# Reading a nanobody interface, one edit at a time

The target is a heavy metal-responsive transcriptional regulator from unclassified Synechococcus.

Target sequence: MKIGALAGRSGLPVKTLRYYEDLGLLPAVGRSEGGYRLFGEESLRRLEFIRRLKSLGLTLDDIQECLAVHDAGELPCVDIQRQLQRQIDLVDERLRELRLFRRELQSLLQNWQSDPAPNTAVICPNLNV

Starting nanobody, with residues numbered sequentially along the chain: QVQLVESGGGLVQAGGSLRLSCAASGRGVSRYAMGWFRQAPGKERDIVAAITGRSGLTYYADSVKGRFTISRDNAKNTVYLQMNSLKPEDTAVYYCNALPDDNPDADDVYSWGQGTQVTVSS

Backbone model:
Amino acid sequence: MKIGALAGRSGLPVKTLRYYEDLGLLPAVGRSEGGYRLFGEESLRRLEFIRRLKSLGLTLDDIQECLAVHDAGELPCVDIQRQLQRQIDLVDERLRELRLFRRELQSLLQNWQSDPAPNTAVICPNLNV
Amino acid sequence: QVQLVESGGGLVQAGGSLRLSCAASGRGVSRYAMGWFRQAPGKERDIVAAITGRSGLTYYADSVKGRFTISRDNAKNTVYLQMNSLKPEDTAVYYCNALPDDNPDADDVYSWGQGTQVTVSS
Repeated sequence: MKIGALAGRSGLPVKTLRYYEDLGLLPAVGRSEGGYRLFGEESLRRLEFIRRLKSLGLTLDDIQECLAVHDAGELPCVDIQRQLQRQIDLVDERLRELRLFRRELQSLLQNWQSDPAPNTAVICPNLNV
Repeated sequence: QVQLVESGGGLVQAGGSLRLSCAASGRGVSRYAMGWFRQAPGKERDIVAAITGRSGLTYYADSVKGRFTISRDNAKNTVYLQMNSLKPEDTAVYYCNALPDDNPDADDVYSWGQGTQVTVSS
């Protein structure tokens, strides 16, 4: 099928499909006699794979690496597992940072003076700014 | 979250060259794909070129393939667009931005900077 038909069946804009093709994620399976790129049912399965991994936070760089393993005739499951662990680690780091930020806010409020001495060098004496 | 400063625009004769720069800052900006967009008077903003964060995979709109080159300096968090063989139809305001969800659609971008004007005279 041509890229327009693939867009209709996948629900993705033609621009998005061309973007994926140029990045190496969506290879054409052949060309028509008019020179148009052709795609098949495997192209639809690749697009579903891309959509699912994007929903899990993987970049197109990460997904391209997984598809390269698949295209070499191997199962990409170990590579996907590694990428999912990286996502968990990133989430855990953000959670730790959010907990530290929450403690900072609590500490500011613990020492908060409801009627602080004025300081003409700052707008809020409690924040010293 | 991502702050962007475009520069390098100007007036150039047809057939000439310009190099645009996009200085990006913000947490994790080096991981995301970056793109150059352009908007000519009376037209919608559309993607010109894109480059991925880690692998440096590139995309070009058909109208600029072979003439424009996107590149990235990870140490400076700067993205460049080398524009060669410029045509009057390349006249536009050029904008850079991160691609949300690695999507090249300008409608998915949350905010735009001032851009940089490129004018190509015949």

A structure prediction model produced every structure and binding outcome described here; none was measured in the lab.

## 1. T58R

What happens if T58, a small polar residue in the binder's CDR2, becomes a long, positively charged arginine? Predicted binding is essentially unchanged, so the edit is not carried forward. In the starting design, T58 only grazes the target's D22 and L23, and R58 does no more. An arginine near the acidic D22 might be expected to form a salt bridge, but none appears in the model. The extra charge seems to go unused.

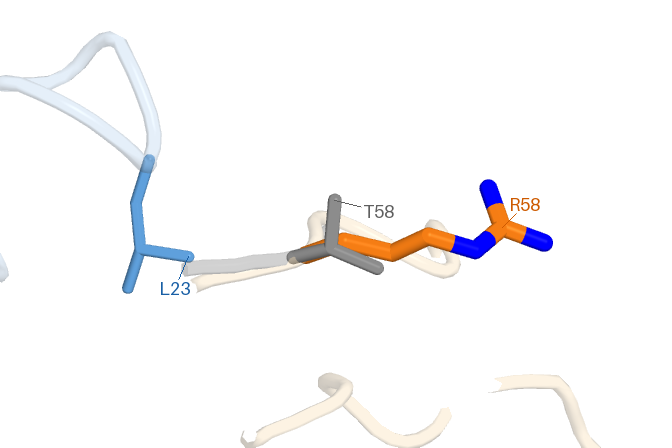
T58R, with the old side chain in gray, the new one in orange and the target's L23 in blue. Only one of the repeated predictions is pictured each time, with dashes for its possible hydrogen bonds; the text goes by what most predictions agree on, which may be fewer bonds.

## 2. Y59L

Can leucine replace the neighboring CDR2 residue, Y59? This variant underperforms the best design so far in silico, and Y59 stays. The tyrosine lies against the target's Y19 and D22, while the model finds no reliable placement for the leucine version. Leucine is greasy but has neither an aromatic ring nor a hydroxyl, which may leave it a poorer partner for this mixed aromatic and acidic patch.

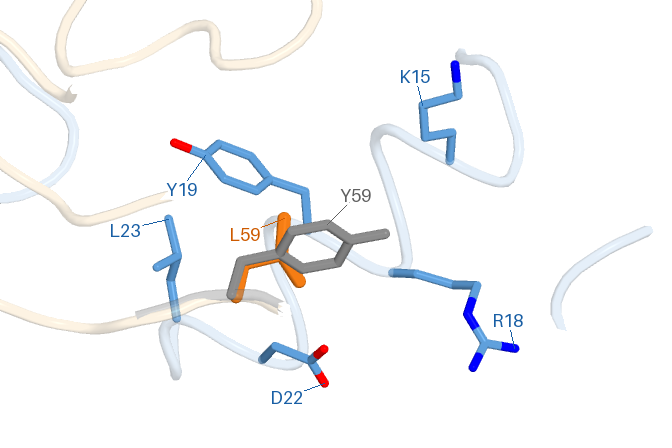
Y59L laid onto the earlier design's pose, with the target's K15, R18, Y19, D22 and L23.

## 3. T58N + N103D + P104Y

What if T58 in CDR2 changes to asparagine while, in CDR3, N103 becomes aspartate and P104 becomes tyrosine? Predicted affinity falls, and all three edits are dropped. Before the change, P104 rests on the target's K15 and Y19, N103 lightly meets T16, and T58 sits at the edge of D22 and L23. The model can't settle on a pose for the triple variant, so its contacts don't explain the loss, and no single edit can be blamed.

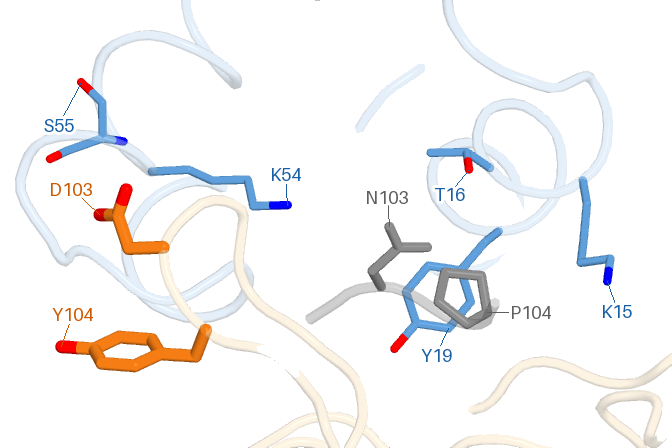
P104Y and N103D laid onto the earlier design's pose, with the target's K15, T16, Y19, K54 and S55.

## 4. T52W + D101G + P104S

Does it help to put a large tryptophan at T52 in CDR2, while D101 and P104 in CDR3 shrink to glycine and serine? The modelled interaction gets weaker, and the best design so far stands. T52 touches the target's L23 and D61 and hydrogen-bonds to D61; D101 reaches K54 through its backbone; P104 covers K15 and Y19. None of these contacts can be placed with confidence in the variant. Tryptophan lacks threonine's hydroxyl and is far bulkier, which may disturb the D61 contact, but the three edits can't be separated.

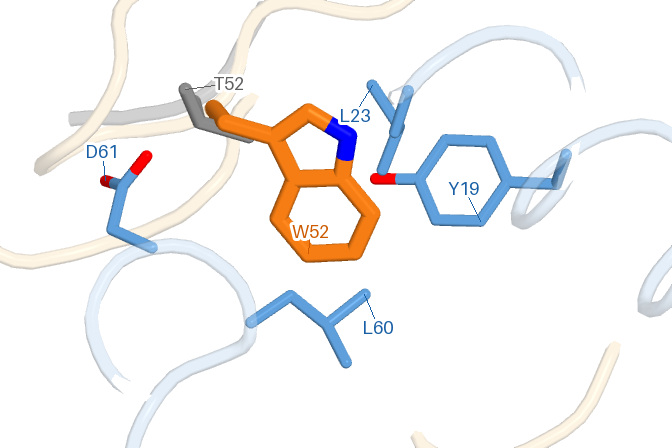
T52W laid onto the earlier design's pose, with the target's Y19, L23, L60 and D61.

## 5. R31E

Would reversing the charge at R31, in CDR1, suit the target better? On its own, the swap to glutamate reduces predicted binding, so R31 remains for now. The result is surprising on charge grounds: R31 sits near the target's R86, a like-charged neighbor, and a negative side chain might have eased that repulsion. The variant has no dependable modelled pose, and the contacts leave the drop unexplained.

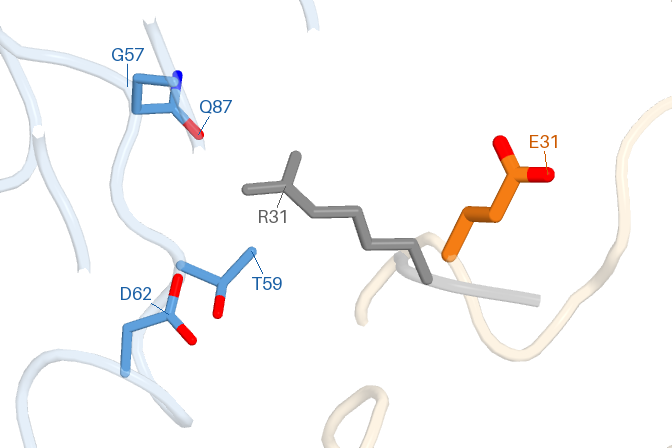
R31E laid onto the earlier design's pose, with the target's G57, T59, D62 and Q87.

## 6. Y59P

If leucine is one test of Y59, what does proline do at the same CDR2 position? Predicted affinity decreases, and the tyrosine is kept again. Y59 still lies against the target's Y19 and D22 in the best design so far, whereas the proline variant yields no trustworthy placement. Like leucine, proline offers no aromatic ring, so losing that ring is a plausible common cause.

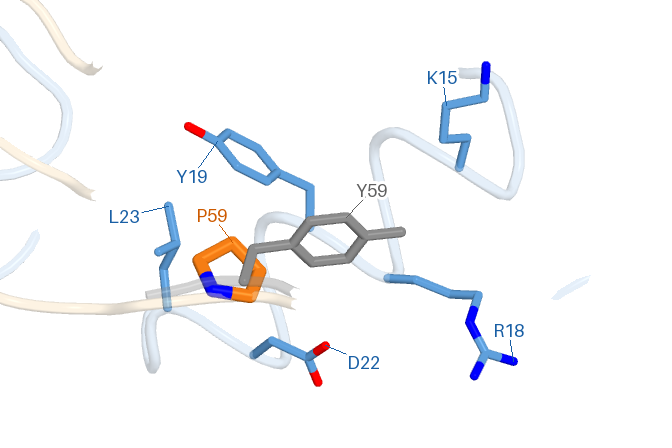
Y59P laid onto the earlier design's pose, with the target's K15, R18, Y19, D22 and L23.

## 7. T52A + S55L + L99Y

Can CDR2 become greasier through T52A and S55L while L99 in CDR3 becomes tyrosine? The combination underperforms in silico, and none of it is adopted. T52 and S55 both hydrogen-bond to the target's D61, with S55 also using its backbone, while L99 only brushes Y19. The model gives no secure pose afterward. Both CDR2 edits remove a hydroxyl facing an acidic residue, a likely cost, though L99Y may also contribute.

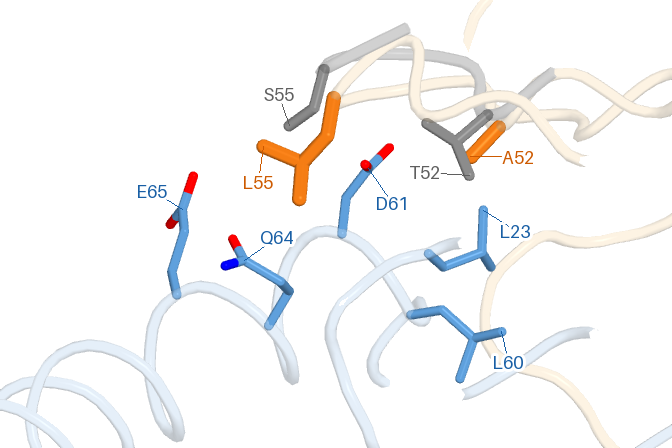
T52A and S55L laid onto the earlier design's pose, with the target's L23, L60, D61, Q64 and E65.

## 8. D101N

What if D101 in CDR3 loses its negative charge but keeps nearly the same size, as asparagine? Predicted binding is improved, and N101 is carried forward into the best design so far. The listed contact is the same before and after: a hydrogen bond from the binder's backbone to the target's K54. Since K54 is positively charged, removing a nearby negative charge isn't an obvious gain, and the contacts don't account for it.

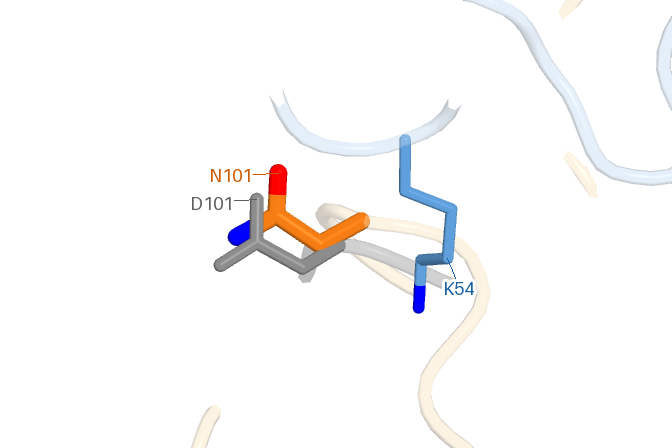
D101N beside the target's K54.

## 9. T52P

With N101 in place, can T52 in CDR2 be swapped for proline? Predicted affinity falls sharply, and T52 stays. The threonine touches the target's L23 and D61 and hydrogen-bonds to D61; the proline variant has no pose the model trusts. Proline's side chain has no hydroxyl with which to replace that bond, which probably matters. Here the edit stands alone, so the large predicted loss belongs to position 52.

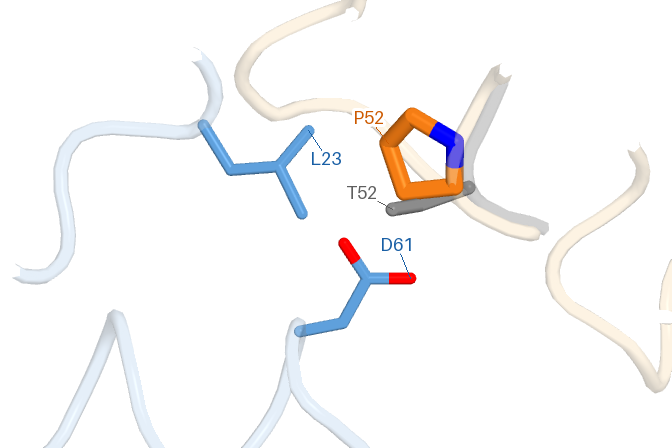
T52P laid onto the earlier design's pose, with the target's L23 and D61.

## 10. G28T + R31E + P104I

What do two CDR1 edits, G28T and R31E, do alongside P104I in CDR3? Together they strongly outperform the best design so far in silico, and all three are carried forward. Residue 28 has no lasting contact with the target in either version, and E31 gives up only a slight touch on T59. The visible change is at 104: P104 lies on the target's Y19, while I104 covers both K15 and Y19. Isoleucine's larger greasy surface may help there, but the gain belongs to the trio, since no trial isolates P104I.

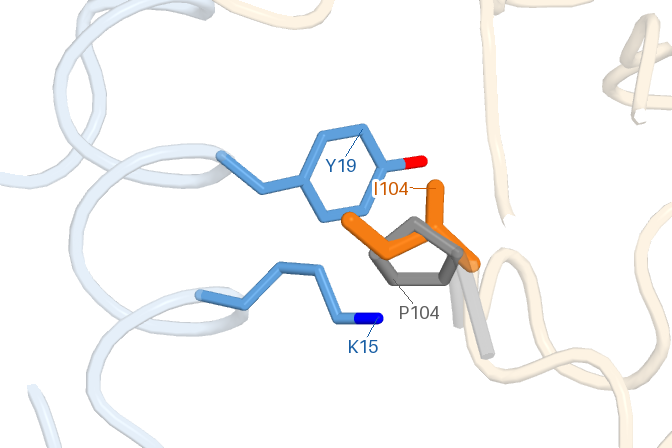
P104I with the target's K15 and Y19.

## 11. L57T + T58S + Y59F

Can three neighboring CDR2 residues take the conservative-looking edits L57T, T58S and Y59F? Predicted binding is greatly reduced, so the stretch stays as it was. L57 sits on the target's L23, T58 skims D22 and L23, and Y59 now meets R18, Y19 and D22. No confident arrangement survives the change. Making residue 57 polar probably weakens a greasy contact with L23, but the trial can't say whether that, or the hydroxyl lost from Y59, matters most.

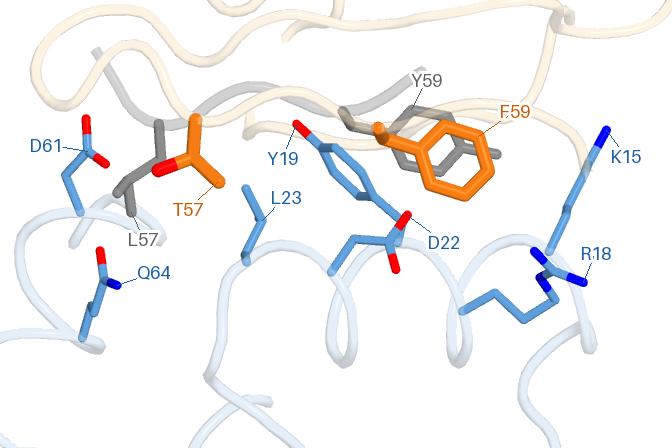
Y59F and L57T with the target's K15, R18, Y19, D22, L23, D61 and Q64.

## 12. R54N + S55P + N101Y

How does the binder fare when R54 and S55 in CDR2 become asparagine and proline, and N101 in CDR3 becomes tyrosine? The modelled interaction gets much weaker, and all three edits are rejected. R54 forms salt bridges with the target's D62 and E65 and contacts D61; S55 hydrogen-bonds to D61; N101 reaches K54 through its backbone. The variant's contacts can't be resolved. Asparagine carries no positive charge to answer that acidic cluster, a likely part of the loss, though the shares remain unknown.

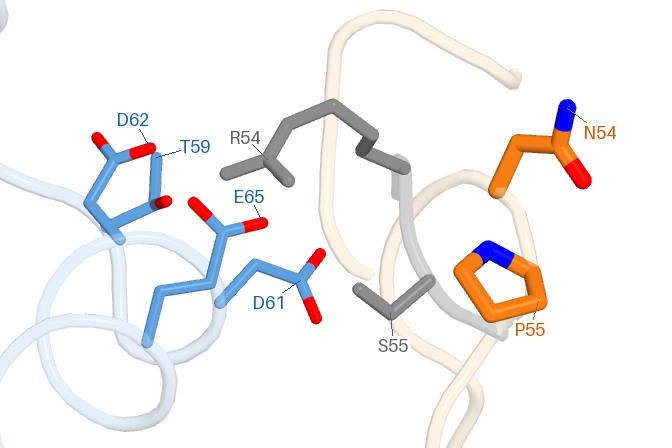
R54N and S55P laid onto the earlier design's pose, with the target's T59, D61, D62 and E65.

## 13. L57I + Y59R + D102T

What if L57 and Y59 in CDR2 become isoleucine and arginine while D102 in CDR3 becomes threonine? Predicted affinity drops by a large margin, and the best design so far is untouched. L57 rests on the target's L23 and Y59 on R18, Y19 and D22, while D102 hydrogen-bonds to the backbone of L60 and touches T59. Nothing reliable replaces these contacts. An arginine at 59 would sit near the like-charged R18, one plausible problem among three inseparable edits.

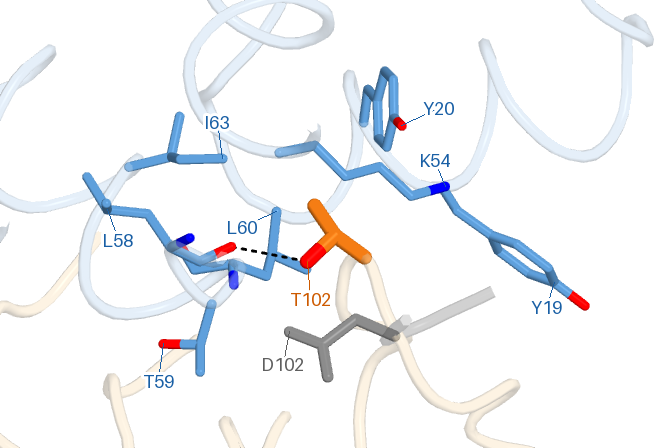
D102T with the target's Y19, Y20, K54, L58, T59, L60 and I63.

## 14. D102F

Taken alone, can D102 in CDR3 become a large, greasy phenylalanine? The variant underperforms by a wide margin in silico, and D102 is retained. The aspartate's side chain hydrogen-bonds to the backbone of the target's L60, and its own backbone bonds to Y19. Phenylalanine has no polar side-chain group to replace the first of these, which likely hurts. The model has no firm pose for F102.

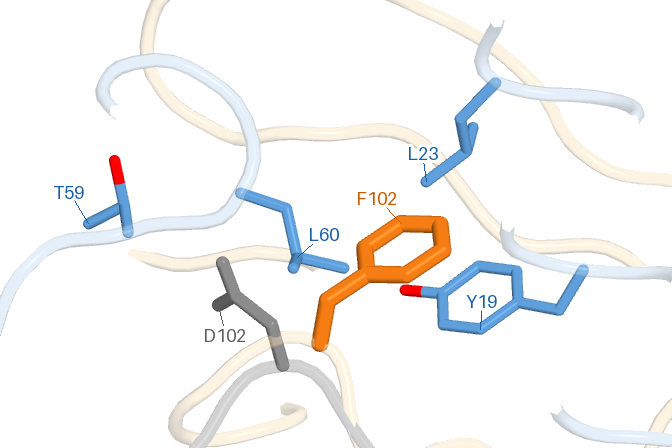
D102F laid onto the earlier design's pose, with the target's Y19, L23, T59 and L60.

## 15. S55Q

Does S55, at the CDR2 contact with D61, gain from a longer polar side chain, glutamine? Predicted affinity rises, and Q55 is carried forward. S55 hydrogen-bonds to the target's D61 through both backbone and side chain. Q55 keeps the backbone bond, has a side-chain bond to D61's backbone, and adds a hydrogen bond to Q64 and contact with E65. The extra length, with polarity preserved, probably explains the wider reach.

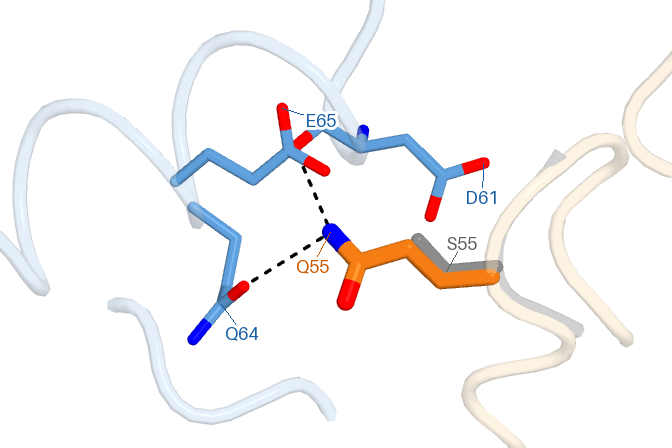
S55Q with the target's D61, Q64 and E65.

## The design after the last trial

The overall best design is the starting nanobody plus G28T, R31E, S55Q, D101N and P104I. Its predicted binding is far better than the start's, with moderate confidence in the modelled interface.

Final nanobody: QVQLVESGGGLVQAGGSLRLSCAASGRTVSEYAMGWFRQAPGKERDIVAAITGRQGLTYYADSVKGRFTISRDNAKNTVYLQMNSLKPEDTAVYYCNALPNDNIDADDVYSWGQGTQVTVSS

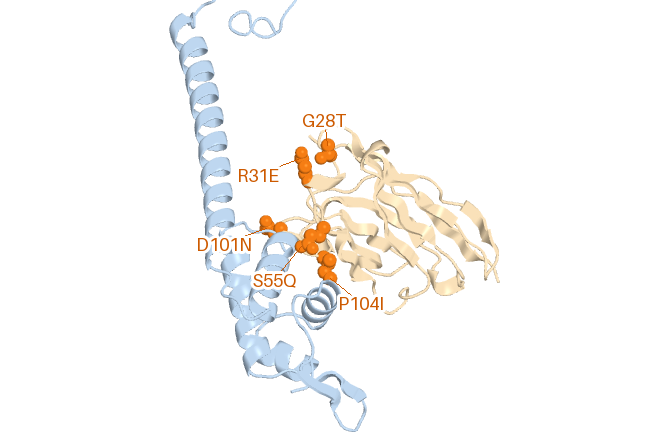
The whole final complex, with the target in pale blue, the binder in pale orange and the side chains that differ from the start as orange spheres.

## What this target wants from a binder

The predictions favor a polar, partly charged CDR2 against the target's D61, D62, Q64 and E65. Position 52 wants a small side chain with a hydroxyl: proline alone costs a great deal, and tryptophan and alanine fail in combinations. Position 55 favors a polar side chain long enough to reach past D61, as glutamine does; leucine and proline appear only in losing groups. R54 suits the acidic cluster, although its replacement was never tested alone.

Alongside, the predictions favor tyrosine at 59, against R18, Y19 and D22. Leucine and proline each lose there singly, while phenylalanine and arginine lose only in company. A greasy leucine at 57 fits L23, with the same caution about grouped edits. Position 58 tolerates arginine but gains nothing from it.

In CDR3, D102 looks worth keeping for its bond to the backbone of L60. Asparagine is favored at 101, for reasons the contacts don't show. Isoleucine at 104 fits K15 and Y19 in a winning trio, while serine and tyrosine there belong to losing ones. Glutamate at 31 remains ambiguous: it loses alone in the starting design, yet is part of that later trio.

What the predictions advise against is proline at 52 or 59, a large greasy residue at 102, and trading away polar or charged side chains that face the acidic patch.